A binder for the GatB/YqeY domain-containing protein from the PVC group faces a mixed chemical problem. The site is largely helical, and its methionines and leucines lie among arginines, lysines and acidic residues. Covering the nonpolar atoms means also approaching charges that must either find a partner or stay in water.

The target sequence is: MTLIEKINEDIKQAMKDRDQLRLDTLRMLKSKILTVDARGNLPDSEVIKLFKTYLGSLKEAMELSDSANRREAVERLKSEIEIVQEFLPKTPSPEETRKIVEQAIIDSEAKTKKDLGFVMKSIMKINNTVDGKLAKEIAEQLLSE

The starting design, a 75-residue minibinder, is: QSRFERLARRAIRRSPDPRRMAEIFHRALKDARRQAEIEAVRSGRSGDERRRAAEEAALILFLMYLEDEELRRLN

All structures here are computed, and each change in binding is a prediction drawn from the modelled interface, not a measurement. The binder meets the target mainly through its second and third helices. Each design is compared with the baseline, the best design up to that point.

Problem: What happens when I60N/M64E puts two polar side chains on the binder's third helix?

Solution: Predicted affinity decreases. Binder I60 packs against target S31, L34 and T35, whereas asparagine offers only a hydrogen bond to T35. At position 64, glutamate keeps methionine's contacts with target R27 and K30 and forms a salt bridge to R27, but loses S31 and L34. Binder D68 also picks up target L23. The new polar bonds apparently do not repay the lost nonpolar cover, and the starting design remains the baseline.

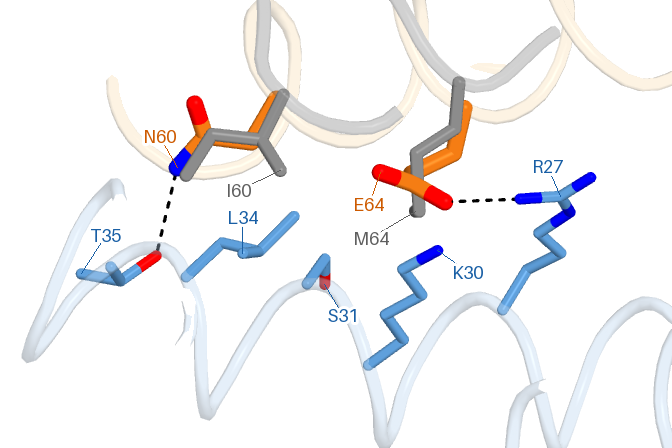
I60N/M64E beside target R27, K30, S31, L34 and T35, with old side chains in gray, new ones in orange and target residues in blue. Here and below, any dashes link polar atoms that lie close in one sampled model; the description keeps to bonds found in a majority of the models.

Problem: How does I38Q/E39A, on the second helix, affect the complex?

Solution: It is predicted to destabilize the complex greatly. In the baseline, binder I38 rests on target S57, L58 and A61, and binder E39 pairs with target K32. Glutamine brings a polar amide to a mostly nonpolar patch, and alanine cannot form a salt bridge. Either could be costly, but the model cannot place this variant reliably, so its contacts are unknown.

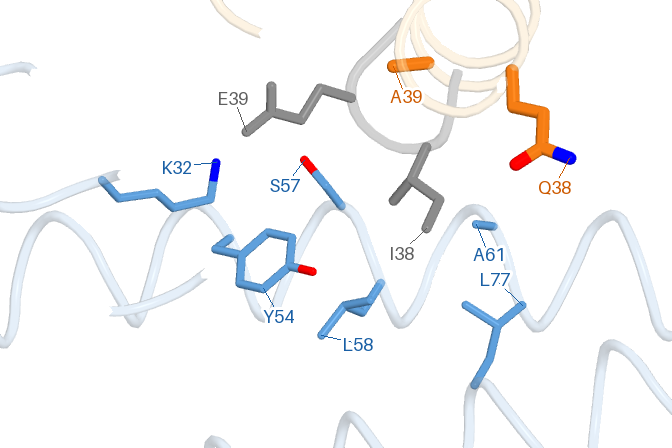
I38Q/E39A laid onto the baseline pose, with target K32, Y54, S57, L58, A61 and L77.

Problem: R42Y/L61E alters both the second and third helices. What follows?

Solution: The design is predicted to bind far more weakly, and its position on the target becomes uncertain. Binder R42 had bridged to target E60, hydrogen-bonded to the backbone of T53 and lain along G56 and S57. Binder L61 had covered target R27 and M28. Losing the ion pair or pressing a carboxylate against methionine could each explain the result.

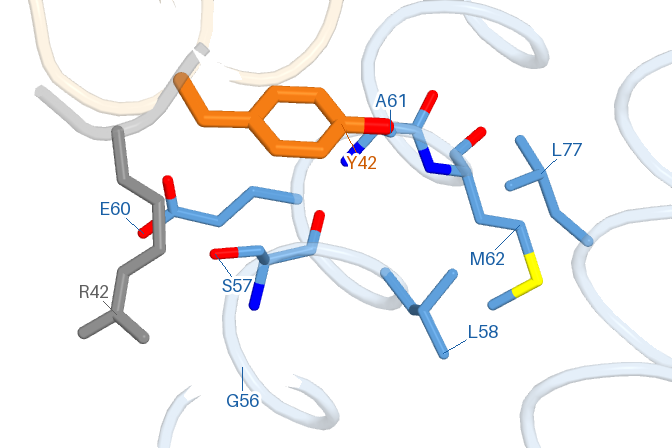
R42Y laid onto the baseline pose, near target G56, S57, L58, E60, A61, M62 and L77.

Problem: What does Y65V alone do on the third helix?

Solution: Predicted affinity increases. Tyrosine and valine both pack against target R27, so the contacts do not explain the gain. Perhaps a compact side chain fits more easily beside this arginine, which also pairs with binder D68. Y65V enters the baseline.

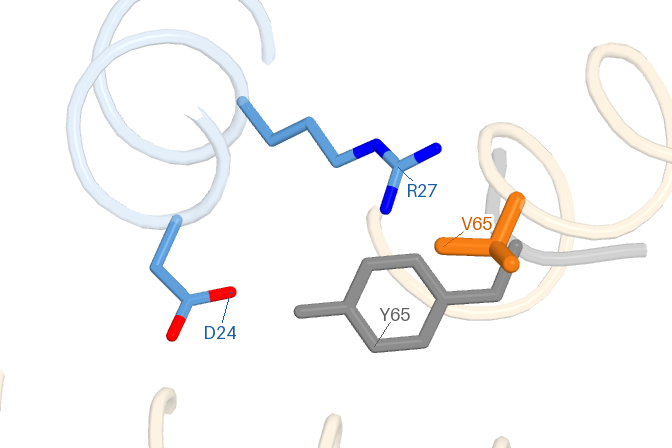
Y65V with target D24 and R27.

Problem: V41P/R72I changes the second helix and a loop near the binder's C terminus. How does it fare?

Solution: This pair is expected to enhance affinity. In the current baseline V41 has no consistent target contact, and proline only grazes target E60. Binder R72 had brushed target M15, while isoleucine makes no lasting contact. Meanwhile, binder R42 gains a hydrogen bond to the backbone of target G56. Proline usually disturbs a helix, so a local adjustment might reposition its neighbor, though neither substitution can be credited alone. Both are carried forward.

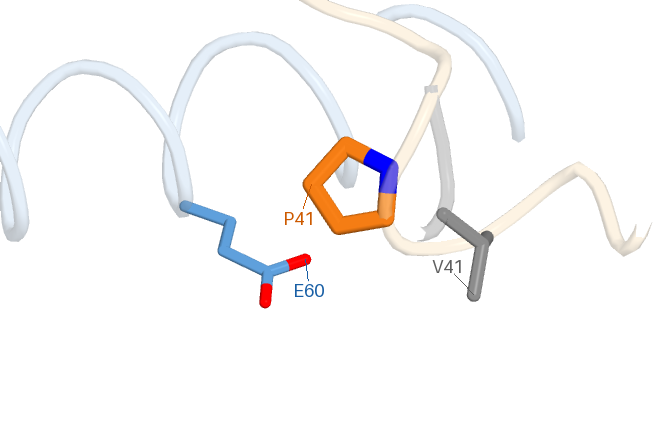
V41P beside target E60.

Problem: What comes of introducing two aromatic rings with D31Y/M64W?

Solution: Predicted affinity decreases sharply. Binder D31 sits near the like-charged target D24, and tyrosine removes that pairing while packing on D24 and M28. Tryptophan at 64 touches target K30 and L34 but gives up methionine's contacts with R27 and S31. The broad indole may fit this space poorly, although the tyrosine could share the blame.

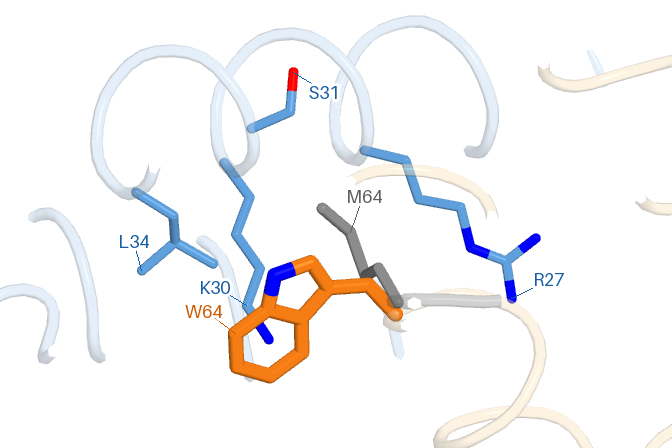
M64W among target R27, K30, S31 and L34.

Problem: R27Y/R34M replaces two arginines on the binder's second helix. What is the effect?

Solution: A large loss of affinity is predicted, with no dependable placement of the binder. Binder R27 had packed against target Q20. Binder R34 had lain against target R76, despite their shared charge, and formed a salt bridge with E80. Methionine cannot replace that bridge, which is one plausible cause.

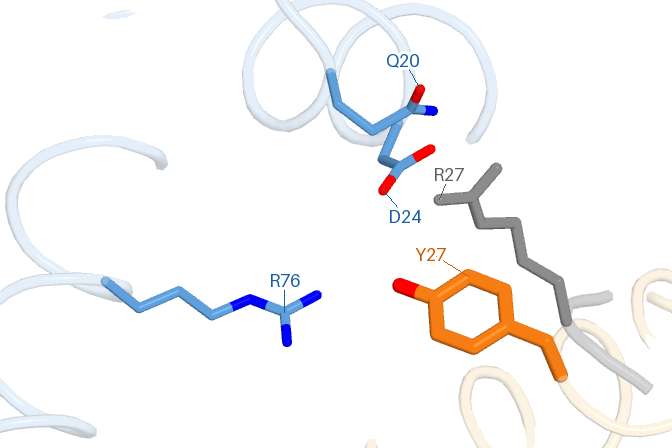
R27Y laid onto the baseline pose, with target Q20, D24 and R76.

Problem: What about R27K/I38A on the same helix?

Solution: This design is also predicted to bind much more weakly, and the model settles on no trustworthy complex. Lysine preserves the charge of binder R27 beside target Q20, whereas alanine removes most of the side chain that covers target S57, L58 and A61. Lost packing at 38 is the likelier explanation, though it is not tested separately.

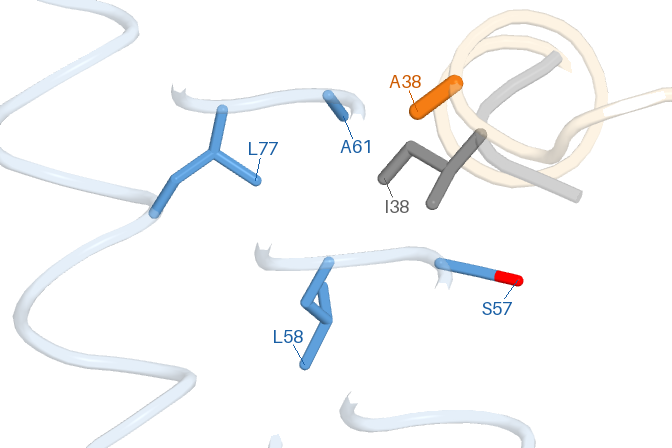
I38A laid onto the baseline pose, facing target S57, L58, A61 and L77.

Problem: What happens when R42G removes a second-helix side chain altogether?

Solution: Predicted affinity is essentially unchanged. Arginine's salt bridge to target E60 disappears, along with its packing and backbone hydrogen bond at G56, and glycine makes no stable contact in their place. These interactions evidently add little overall, perhaps because water competes for them. In hindsight, L61E becomes the stronger suspect in R42Y/L61E, although tyrosine may bring its own penalty. The baseline keeps R42.

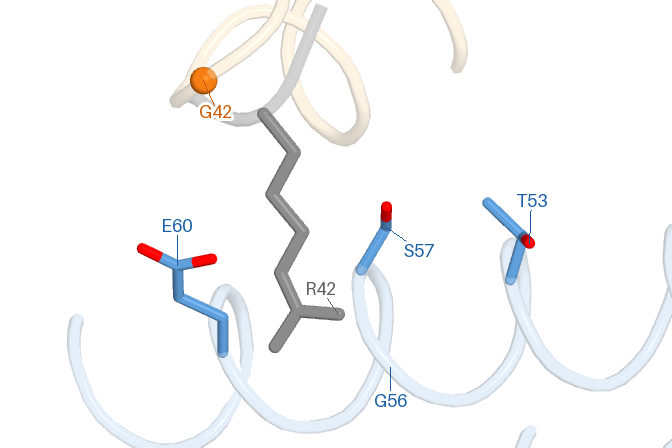
R42G with target T53, G56, S57 and E60.

Problem: How does the binder respond to E39D/M64E?

Solution: The pair is expected to reduce affinity. Aspartate at 39 keeps the salt bridge to target K32 but loses glutamate's packing on Y54. Glutamate at 64 touches target K30 and L34 and hydrogen-bonds to the backbone of S31, while losing methionine's packing on R27 and S31. Binder R42 also trades its G56 hydrogen bond for packing on target E60. Both designs containing M64E fall behind, suggesting that this partly nonpolar spot disfavors a carboxylate.

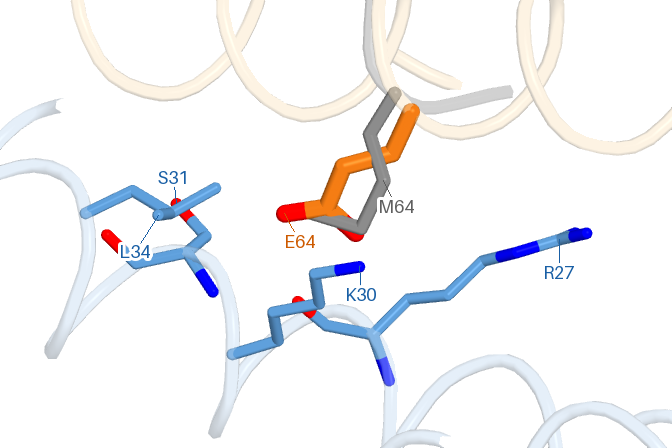
M64E with target R27, K30, S31 and L34.

Problem: F4W/M64L changes the first and third helices. What is the result?

Solution: The design is predicted to bind more tightly. Binder F4 had no regular contact with the target, but the larger tryptophan reaches target L34 and A38. Leucine at 64 keeps target K30 and S31 and exchanges R27 for L34, while binder D68 adds packing on R27. Fuller nonpolar cover of target L34 is a reasonable explanation, and either substitution could supply it. Both join the baseline.

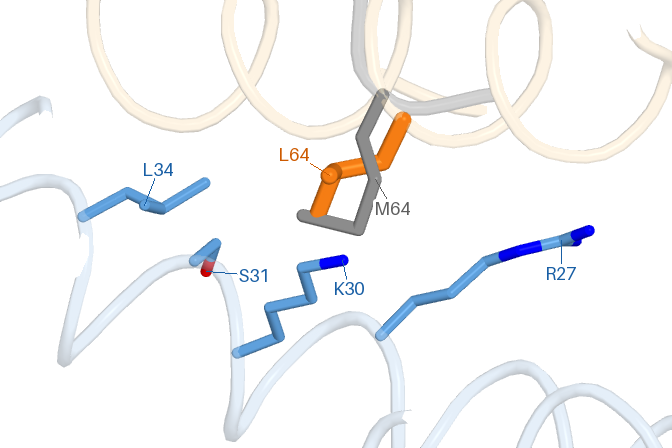
M64L against target R27, K30, S31 and L34.

Problem: What does A32L/L64V do across the second and third helices?

Solution: It is predicted to destabilize the complex severely. Leucine at 32, like alanine, only skims target M28. Valine at 64 touches target R27 and K30 but loses S31 and L34. Binder W4 also comes away from target L34 and A38, and binder L61 from M28. New salt bridges, from binder D31 to target R76 and binder E69 to target R27, apparently cannot offset so much lost packing.

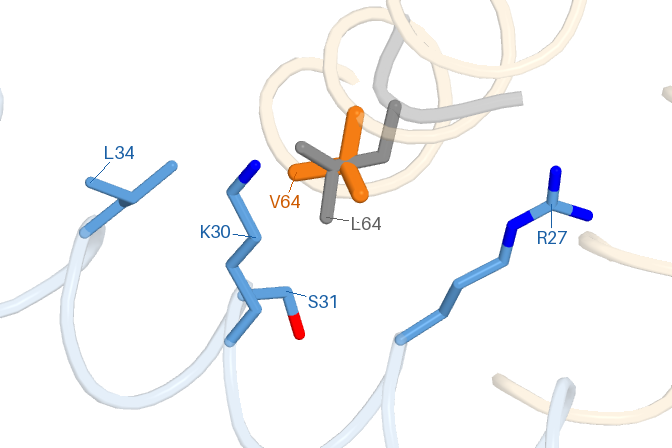
L64V with target R27, K30, S31 and L34.

Problem: What follows from R3N/R42E, on the first and second helices?

Solution: Predicted affinity decreases steeply, and the binding geometry is left unresolved. Binder R3 had only a glancing contact with target A38, while R42 packed on target G56 and paired with E60. Since glycine is tolerated at 42, losing arginine there is an unlikely explanation. Repulsion between the new glutamate and target E60 fits better, though R3N may contribute.

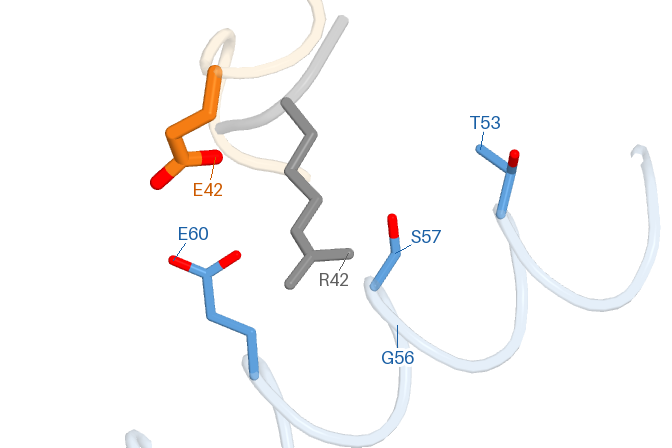
R42E laid onto the baseline pose, near target T53, G56, S57 and E60.

Problem: L61F exchanges one hydrophobic residue for another on the third helix. How does the complex respond?

Solution: Much weaker binding is predicted, and here a single substitution is responsible. Leucine packs on target R27, M28 and S31. Phenylalanine keeps the first two but reaches D24 instead of S31, and binder W4 loses target L34. The rigid ring seems to shift the fit, so shape probably matters here as well as hydrophobicity.

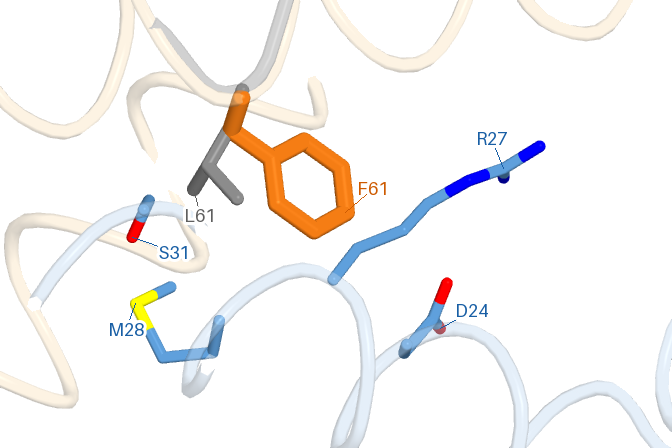
L61F with target D24, R27, M28 and S31.

Problem: What is the effect of D31R/L64I, a charge reversal combined with an isomer swap?

Solution: Predicted affinity holds about level. Arginine at 31 turns the like-charge pairing with target D24 into packing and a salt bridge. Isoleucine at 64 keeps target K30, S31 and L34 and adds R27. The extra contacts bring no net gain, either because both substitutions are neutral or because they cancel. The baseline stays as it is.

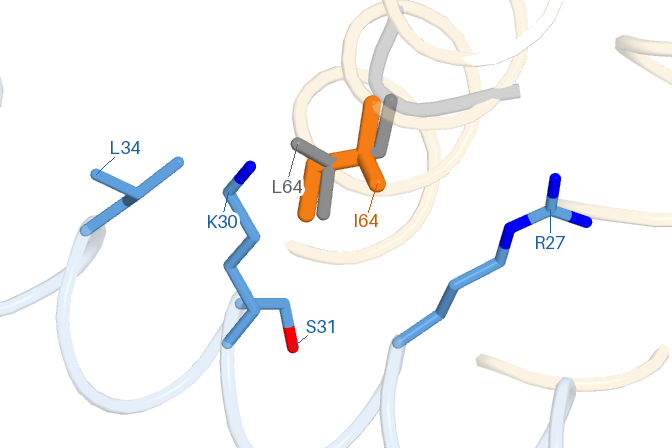
L64I among target R27, K30, S31 and L34.

Problem: How does I60R/E67Q fare on the third helix?

Solution: It is expected to reduce affinity. Arginine at 60 still lies against target L34 and T35 and hydrogen-bonds to T35, but loses isoleucine's contact with S31. Glutamine at 67 drops glutamate's faint contact with target K30. As with I60N, a hydrogen bond to T35 seems a poor exchange for close nonpolar packing, though neither substitution at 60 is tested alone.

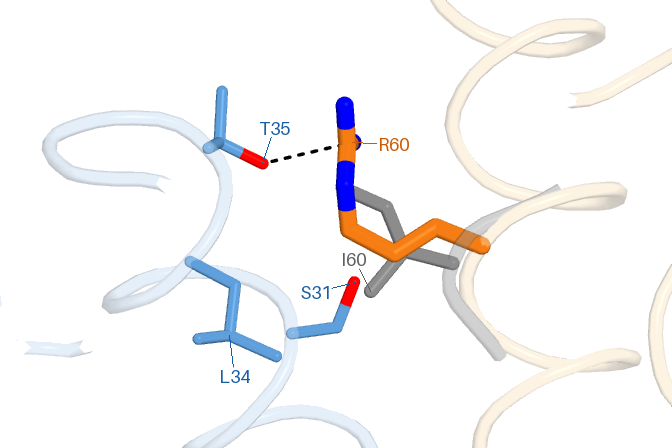
I60R with target S31, L34 and T35.

The best design overall carries F4W/V41P/M64L/Y65V/R72I. It has a confidently modelled interface and is predicted to bind far more tightly than the starting design.

Its sequence is: QSRWERLARRAIRRSPDPRRMAEIFHRALKDARRQAEIEAPRSGRSGDERRRAAEEAALILFLLVLEDEELIRLN

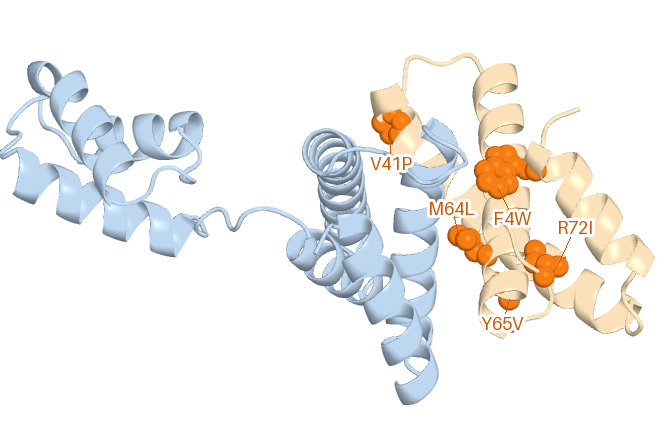
The whole final complex, with the target in pale blue, the binder in pale orange and side chains that differ from the start as orange spheres.

What the predictions favor against this target is well-fitted nonpolar packing, chiefly along the target helix running from R27 to T35. On the binder, that means isoleucine at 60, leucine at 61, and leucine or possibly isoleucine at 64, all touching target S31, with W4 helping to cover target L34 and A38. Valine is preferred to tyrosine at 65, and P41 and I72 are favored as a pair. Binder I38 appears to supply a second anchor on target S57, L58 and A61.

Around this packing, the favored design keeps salt bridges from binder R34 to target E80, E39 to K32 and D68 to R27, although their separate values are untested. The bridge from binder R42 looks dispensable, and adding one at 31 brings no evident benefit. The predictions argue most directly against phenylalanine at 61. With less certainty, because the substitutions come in pairs, they also disfavor polar residues at 38, 60, 61 and 64, alanine at 38, tryptophan or valine at 64, and glutamate at 42 facing target E60.